Interviewer: What surface of the target does the binder cover?

Designer: On this chalcone isomerase-like protein from Asticcacaulis, it covers a patch of largely hydrophobic strand residues, the neighbouring loops, and a helix rich in charged side chains. Every structure and every effect on binding here is computed by a structure prediction model, with nothing measured.

Interviewer: The target sequence is MNRRTLFISAFSAAFLPDIARASAPLTFVPQPGLVGSGRLNILTVPVLDVSLFAPLSHWRPDKPYALQVTFLRDLEARRMAGHIRDEMRHTGAGDAGHLELWTRELEAVLPDMRRGDVLTGVRDQGGAVLFFHGDRSLGHIAENGFSEAFFGICLGPRTSQPKLRQAVLGLASPEYQGM

The starting minibinder is QELSDPIISWLAYSFGPDPVEPKSEEDYQKQKKVTLKLAEKYLEEEAKKKGKKGKKALKKFKKKLQ

The two are predicted to dock like this:
């Protein structure tokens, strides 16, 4: 309820279509709403903030949704792809051949991330994963099984980070969420 | 009982040297040991700075090493 924000938004809305594209990844999610958010700490070091958006704030694994990842440390793209591969292997999401292919696909779409940068993965209606750096499209991966493997890292039952999953799925206790 | 590969990977990213693809299982185990020593050293320094919170984190980490 900042009057400056409302005043600027009101004037901008009259001449700018950006309200519908202010968060370009979310335009691929019908009626997007926040499901939940969490922070990944490794030991005492915060490394990621993660938010899940889904239609009407209700996550269904076979429907569109967006996982928005804010980097709290720099991360080289090759290292990021390797981390994702290791997480997929941990969850049991594919044989060695699939993991090799998917790692190459990730290396082709992922950029180096700087502290404060946002990477968003979107599951579209067709089950492909679209990647965004902020509002800029990085491309997509539509290999069979990839969507489930990729999002299963955070949202699946075998995640290496079950407390993060709980927070991102909105399953954390109300007092823990501060409201 | 051991820390999982994704956790080791995050520790290497956070505290370890630049990643080098391990050439063997033995090489991987050596790199893992270095990573864990660096993470422990980080937590020892944090315990000096942050008192009870740092000491609790260090104790929890050491328990996972067993």
């Amino acid at each position: 309820m900042n009057r400056r924000t409302l005043f600027i938004s009101a004037f901008s809305a009259a001449f700018l279509p950006d309200i519908a594209r202010a968060s370009a990844p979310l335009t691929f999610v019908p009626q997007p709403g926040l499901v939940g958010s969490g922070r990944l700490n490794i030991l005492t070091v915060p490394v990621l903030d993660v938010s899940l958006f889904a239609p009407l704030s209700h996550w269904r694994p076979d429907k569109p949704y967006a996982l928005q990842v804010t980097f709290l440390r720099d991360l080289e793209a090759r290292r990021m792809a390797g981390h994702i591969r290791d997480e997929m292997r941990h969850t049991g999401a594919g044989d060695a051949g699939h993991l090799e292919l998917w790692t190459r696909e990730l290396e082709a779409v992922l950029p180096d991330m700087r502290r404060g940068d946002v990477l968003t993965g979107v599951r579209d209606q067709g089950g492909a994963v679209l990647f965004f750096h902020g509002d800029r499209s990085l491309g997509h991966i539509a290999e069979n099984g990839f969507s489930e493997a990729f999002f299963g890292i955070c949202l699946g039952p075998r995640t290496s980070q079950p407390k993060l999953r709980q927070a991102v799925l909105g399953l954390a206790s109300p007092e823990y969420q501060g409201m | 009982q051991e820390l999982s590969d994704p956790i080791i990977s995050w520790l290497a990213y956070s505290f370890g040297p630049d990643p080098v693809e391990p050439k063997s299982e033995e090489d991987y185990q050596k790199q893992k040991k270095v990573t864990l020593k660096l993470a422990e050293k980080y937590l020892e320094e944090e315990a000096k700075k942050k008192g009870k919170k740092g000491k609790k984190a260090l104790k929890k980490f050491k328990k996972k090493l067993q």

The first round is p.Phe15Asn+p.Leu43Ile in the binder. What happens?

Designer: The pair is predicted to diminish binding. Binder Phe15, in the first helix, rests against target Leu43 and Val45, and the binder's own Leu43, in the second helix, meets target Leu43. The variant cannot be placed reliably. Losing hydrophobic cover may matter, but neither substitution can be singled out.

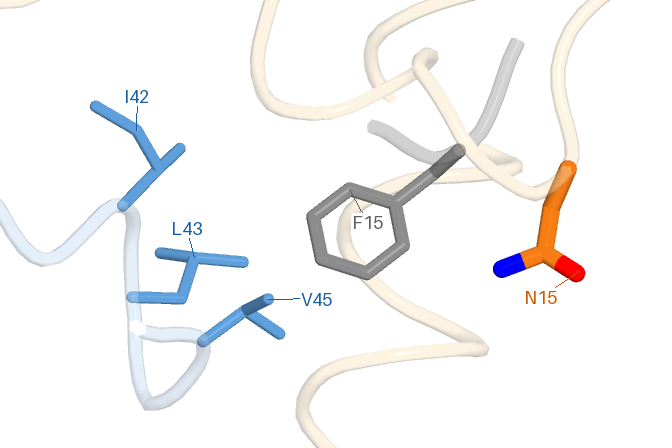
The p.Phe15Asn substitution near target Ile42, Leu43 and Val45, with the variant laid onto the earlier pose, the old side chain gray, the new one orange and target residues blue. These views use one predicted model apiece and draw its polar contacts as dashes; a bond that most other predictions lack is treated as absent in the text.

Interviewer: What about p.Tyr13Arg?

Designer: It underperforms in silico. Binder Tyr13, in the first helix, lies against target Val47, Arg73, Leu75 and His83, with a backbone hydrogen bond to Arg79. No dependable pose emerges for arginine, whose charge plausibly suits neither the hydrophobic residues nor the arginines there.

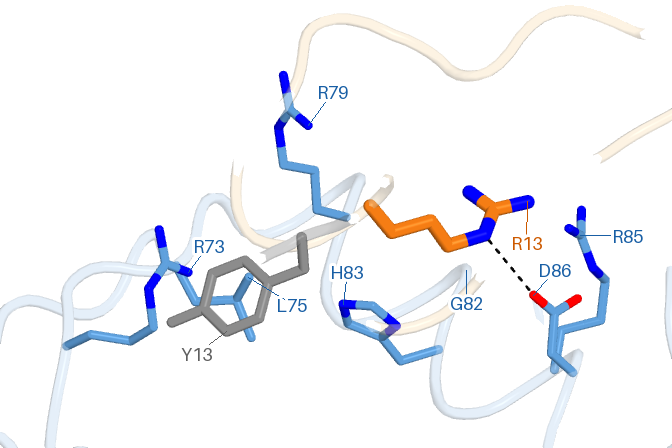
The p.Tyr13Arg substitution with target Arg73, Leu75, Arg79 and His83.

Interviewer: And p.Pro6Gly+p.Leu11Phe?

Designer: The calculation disfavors it. In the first helix, binder Pro6 touches target Glu87, His90 and Ser160, while binder Leu11 touches target Ile42 and Leu43. Glycine could loosen the helix or phenylalanine could crowd its neighbours, but the pose is too uncertain to tell.

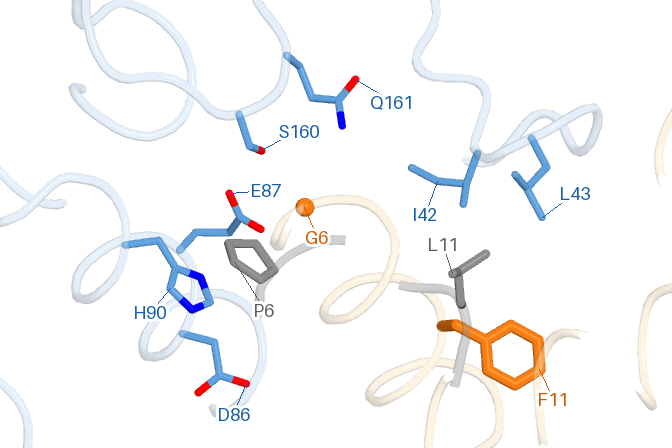
The p.Pro6Gly+p.Leu11Phe substitutions with target Ile42, Leu43, Glu87, His90 and Ser160.

Interviewer: How does p.Tyr13Gln fare?

Designer: It is predicted to be damaging, again without a trustworthy pose. Glutamine is neutral, so charge alone cannot explain both results at this position. A polar tip may be a poor replacement for the ring beside target Val47 and Leu75.

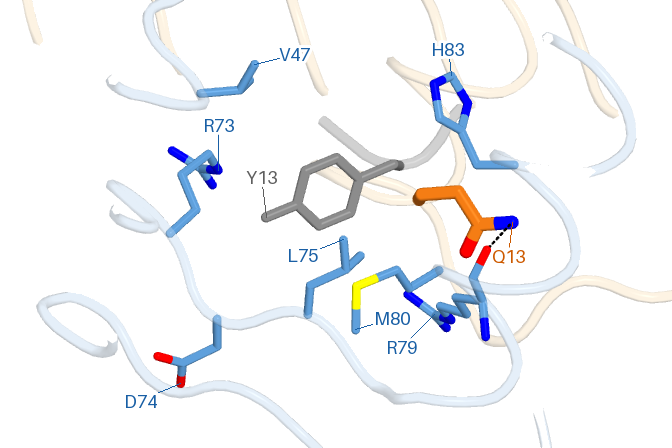
The p.Tyr13Gln substitution with target Val47, Leu75, Arg79 and His83.

Interviewer: Next comes p.Tyr13Trp+p.Glu46Tyr.

Designer: That is predicted to be tolerated, with no clear gain, so the starting design remains the running best. Binder Trp13 reaches target Leu48 and Phe71 and hydrogen-bonds to the backbone of Asp74, but leaves His83. In the second helix, binder Tyr46 leans on target Thr44, which the glutamate only grazed. The two effects could be small or could cancel.

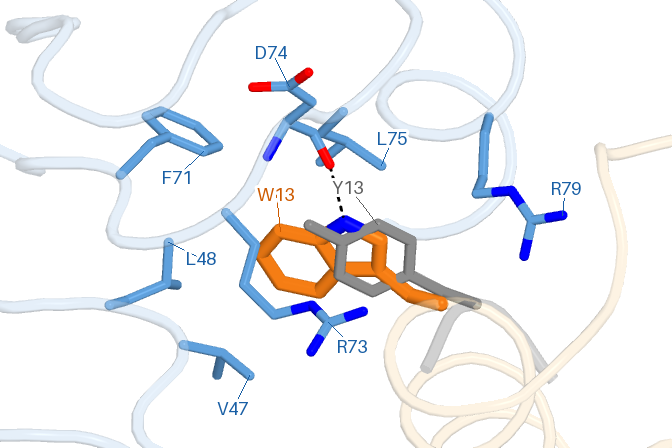
The p.Tyr13Trp substitution with target Val47, Leu48, Phe71, Asp74 and Leu75.

Interviewer: What does p.Tyr13Met do?

Designer: It is predicted to boost binding greatly and becomes the running best. Binder Met13 gives up tyrosine's contacts with target Val47 and Arg73 and nestles among Leu75, Arg79, Met80 and His83. The pose shifts: binder Asp18 gains a salt bridge to target Arg78, while binder Trp10 loses its hydrogen bond to target Glu87. A flexible, nonpolar chain seems to fit against the target helix better than rings or polar tips.

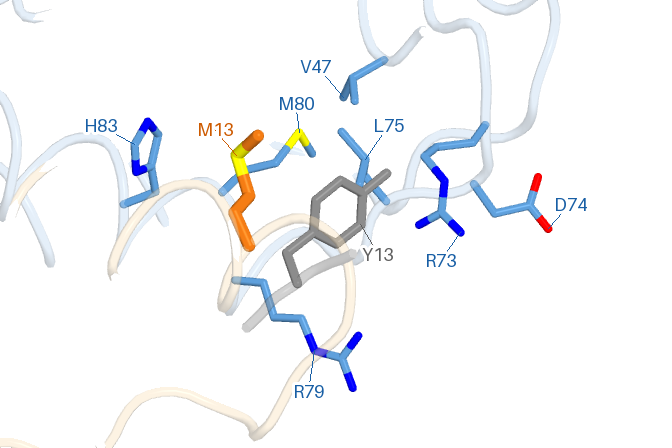
The p.Tyr13Met substitution with target Leu75, Arg79, Met80 and His83.

Interviewer: On that background, what about p.Ala12Arg?

Designer: It is disfavored by the calculation. Binder Ala12, in the first helix, only brushes target Arg79. Arginine adds a salt bridge to target Asp86 and a backbone hydrogen bond to Arg79. However, the binder's loop loses the bridge from Asp18 to target Arg79 and the contact from Pro19 to target Gly82, which may outweigh the gain.

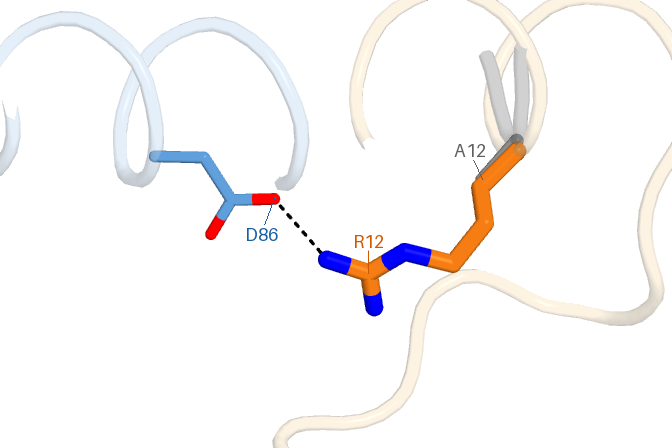
The p.Ala12Arg substitution with target Asp86.

Interviewer: And p.Ala12Arg+p.Ser14Leu?

Designer: This pair outperforms the running best in silico, and both substitutions carry forward. Binder Arg12 bridges to target Asp86 and now hydrogen-bonds to the backbone of Gly82, despite the like charge of Arg85 nearby. Next along the helix after Met13, binder Leu14 trades serine's backbone hydrogen bond to target Arg73 for packing against Ile42, Val47 and Arg73. Since arginine alone underperforms, the change at position 14 apparently lets it pay off.

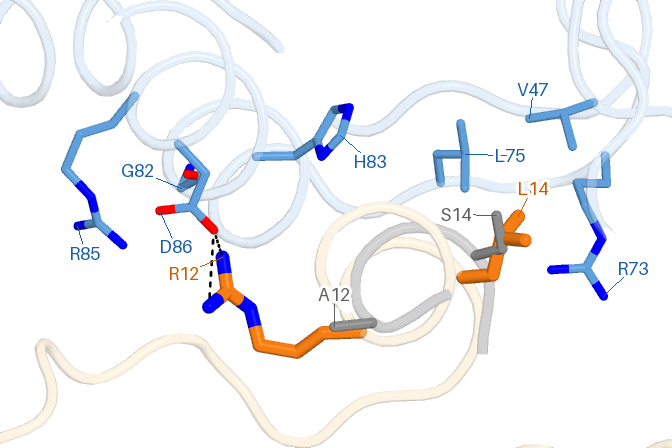
The p.Ala12Arg+p.Ser14Leu substitutions with target Val47, Arg73, Gly82, Arg85 and Asp86.

Interviewer: What is the result of p.Asp18Glu?

Designer: Predicted binding drops sharply. From the loop after the first helix, binder Asp18 forms salt bridges with target Arg78 and Arg79, whereas glutamate hardly reaches either. Binder Arg12 and Pro19 also lose target Gly82. The charge is unchanged, so the extra methylene probably misplaces the carboxylate.

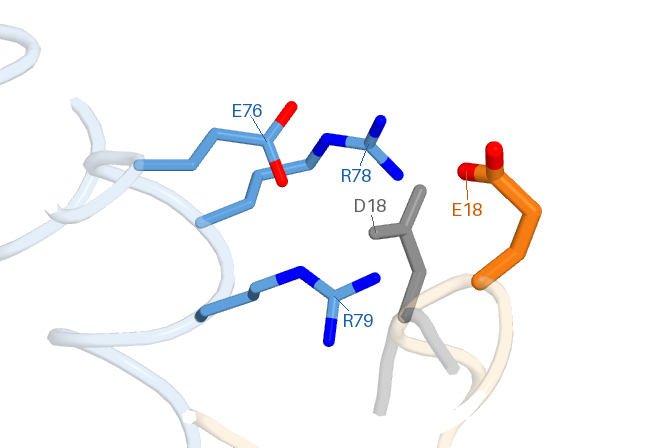
The p.Asp18Glu substitution with target Glu76, Arg78 and Arg79.

Interviewer: How about p.Ser9Lys+p.Arg12His?

Designer: The calculation strongly disfavors it. Binder Ser9, in the first helix, hydrogen-bonds to target His83 and Asp86, while lysine merely rests against Asp86. Binder His12 makes a backbone hydrogen bond to target Arg79 but loses arginine's links to Gly82 and Asp86. The polar network largely dissolves, though the blame cannot be apportioned.

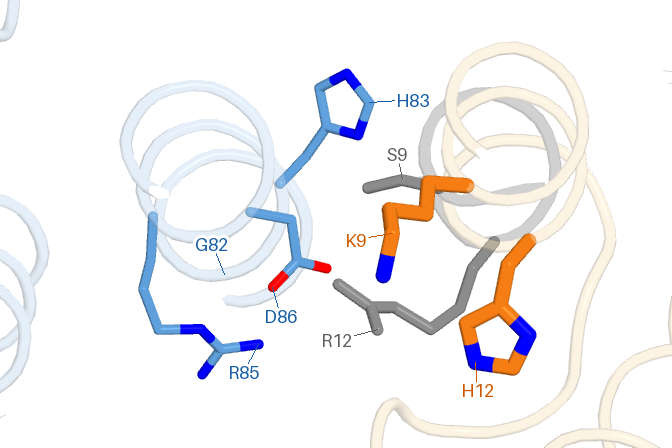
The p.Ser9Lys+p.Arg12His substitutions with target Gly82, His83, Arg85 and Asp86.

Interviewer: And p.Ser9Asn by itself?

Designer: It is predicted to diminish binding. Binder Asn9 keeps the backbone hydrogen bond to target His83 but loses serine's other hydrogen bonds to His83 and Asp86. Binder Met13 also slips off target Met80. This spot appears to suit a small hydroxyl better than a longer polar group.

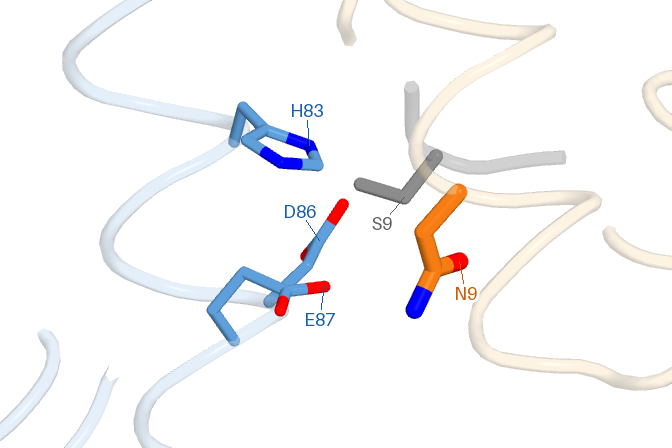
The p.Ser9Asn substitution with target His83, Asp86 and Glu87.

Interviewer: What happens with p.Leu11Ala+p.Leu14Phe?

Designer: It underperforms by a wide margin in silico. Binder Ala11 scarcely meets target Ile42 and Leu43, which leucine covered. Binder Phe14 reaches target Leu48 and Leu75 but leaves Ile42, and binder Ser9 loses target Asp86. Uncovering the hydrophobic patch is a plausible cause, although either substitution could be responsible.

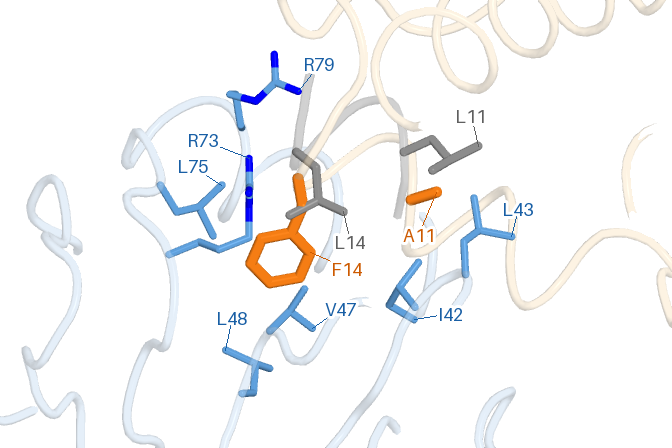
The p.Leu11Ala+p.Leu14Phe substitutions with target Ile42, Leu43, Val47, Leu48 and Leu75.

Interviewer: What about p.Arg12Leu?

Designer: The change is predicted to be damaging. Leucine can make neither the salt bridge to target Asp86 nor the side-chain hydrogen bond to Gly82, and it only skims Arg79. The pose moves, and binder Ser9 also parts from target Asp86. Hydrophobic bulk seems of little use on this charged stretch.

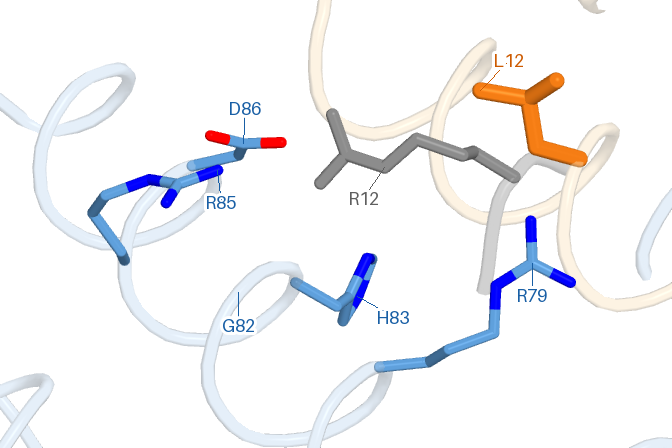
The p.Arg12Leu substitution with target Arg79, Gly82, Arg85 and Asp86.

Interviewer: And p.Trp10Ile?

Designer: It is disfavored by the calculation. Binder Trp10, in the first helix, spans target Leu40, Ile42 and Leu48 on the strands and His83 on the helix. Isoleucine retains only Ile42 and His83, and binder Asp18 loses its bridge to target Arg79. The broad ring probably fills space that a smaller hydrophobic group cannot.

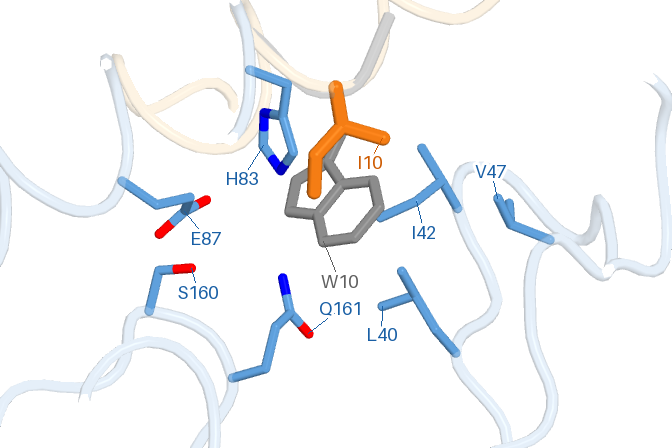
The p.Trp10Ile substitution with target Leu40, Ile42, Val47 and His83.

Interviewer: How does p.Arg12Ala fare?

Designer: It is predicted to diminish binding severely. Alanine offers a backbone hydrogen bond to target Arg79 in place of the links to Gly82 and Asp86, and binder Pro19 comes away from target Arg78 and Gly82. With binder Leu14 present, arginine is therefore strongly favored, although it was disfavored alongside Ser14.

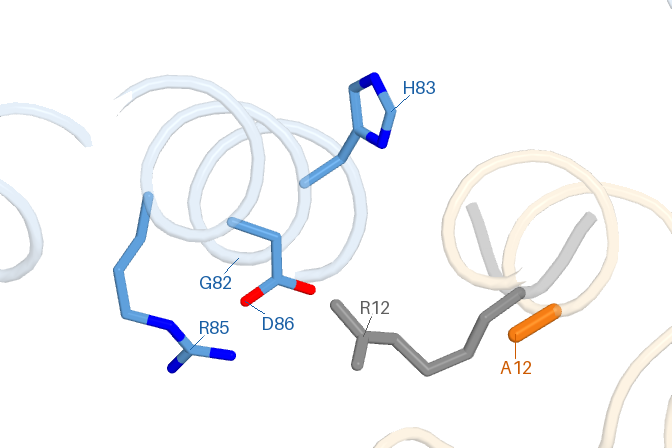
The p.Arg12Ala substitution with target Gly82, His83, Arg85 and Asp86.

Interviewer: What does p.Leu14Ala do?

Designer: It is predicted to be tolerated, performing about the same, so leucine stays. Binder Ala14 loses the close packing with target Ile42, Val47 and Arg73, while binder Phe15 and Tyr42 gain contacts with target Leu43 and Val45, respectively. These may compensate. Leucine's bulk seems dispensable, and its advantage over serine might instead reflect nonpolar character or helix preference, both of which alanine shares.

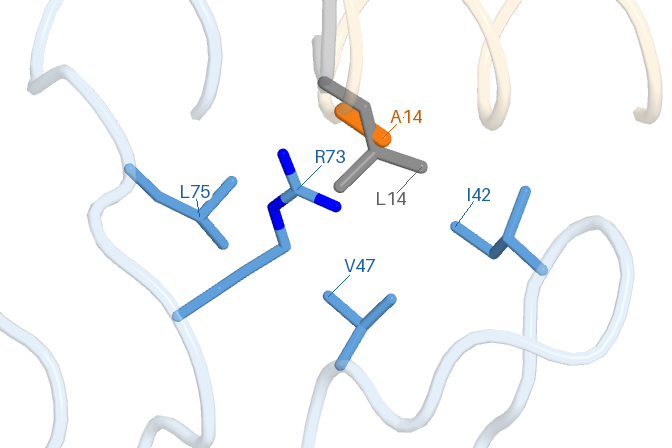
The p.Leu14Ala substitution with target Ile42, Val47, Arg73 and Leu75.

Interviewer: And p.Leu43Phe?

Designer: It is predicted to be advantageous and becomes the running best. By this stage binder Leu43, in the second helix, makes only glancing contact with target Val45. Phenylalanine settles against both target Leu43 and Val45, so the larger ring presumably closes a gap over that hydrophobic edge.

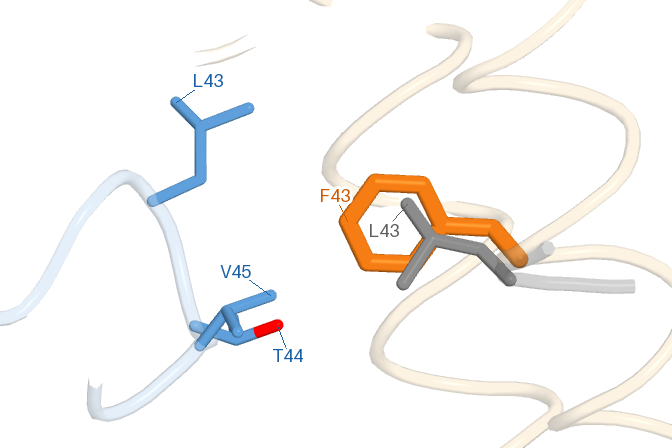
The p.Leu43Phe substitution with target Leu43, Thr44 and Val45.

Interviewer: Which design comes out best overall?

Designer: That one, carrying p.Ala12Arg+p.Tyr13Met+p.Ser14Leu+p.Leu43Phe. It far outperforms the start in silico, and its interface is modelled with confidence.

Its sequence is QELSDPIISWLRMLFGPDPVEPKSEEDYQKQKKVTLKLAEKYFEEEAKKKGKKGKKALKKFKKKLQ

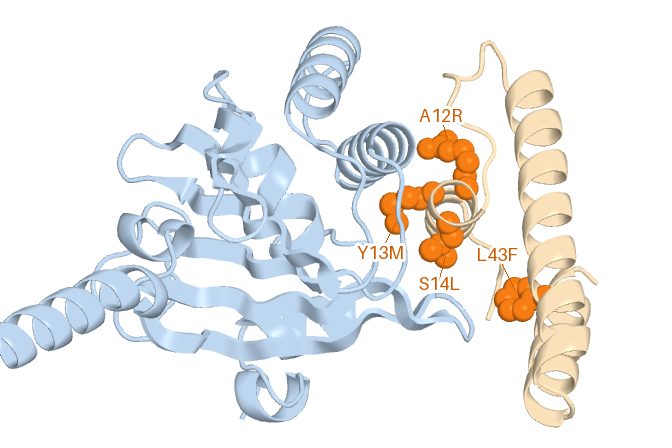
The whole final complex, with the target pale blue, the binder pale orange and the side chains that differ from the start as orange spheres.

Interviewer: So what does this target want from a binder?

Designer: The predictions favor hydrophobic cover over the strands and precisely placed polar groups along the helix. Binder Trp10 supplies a broad ring over target Leu40, Ile42 and Leu48, and flexible Met13 fits beside target Leu75 and Met80. Binder Phe43 covers target Leu43 and Val45, with binder Leu11 also against that leucine. Binder position 14 accepts leucine or alanine.

On the polar side, they favor the binder's small Ser9 for target His83 and Asp86, Arg12 for target Gly82 and Asp86, and short Asp18 for target Arg79. They argue against arginine or glutamine at binder position 13, a smaller side chain at 10, longer ones at 9 or 18, and pairing Arg12 with Ser14. In these models, a new salt bridge is no guarantee of a gain when neighbouring contacts give way.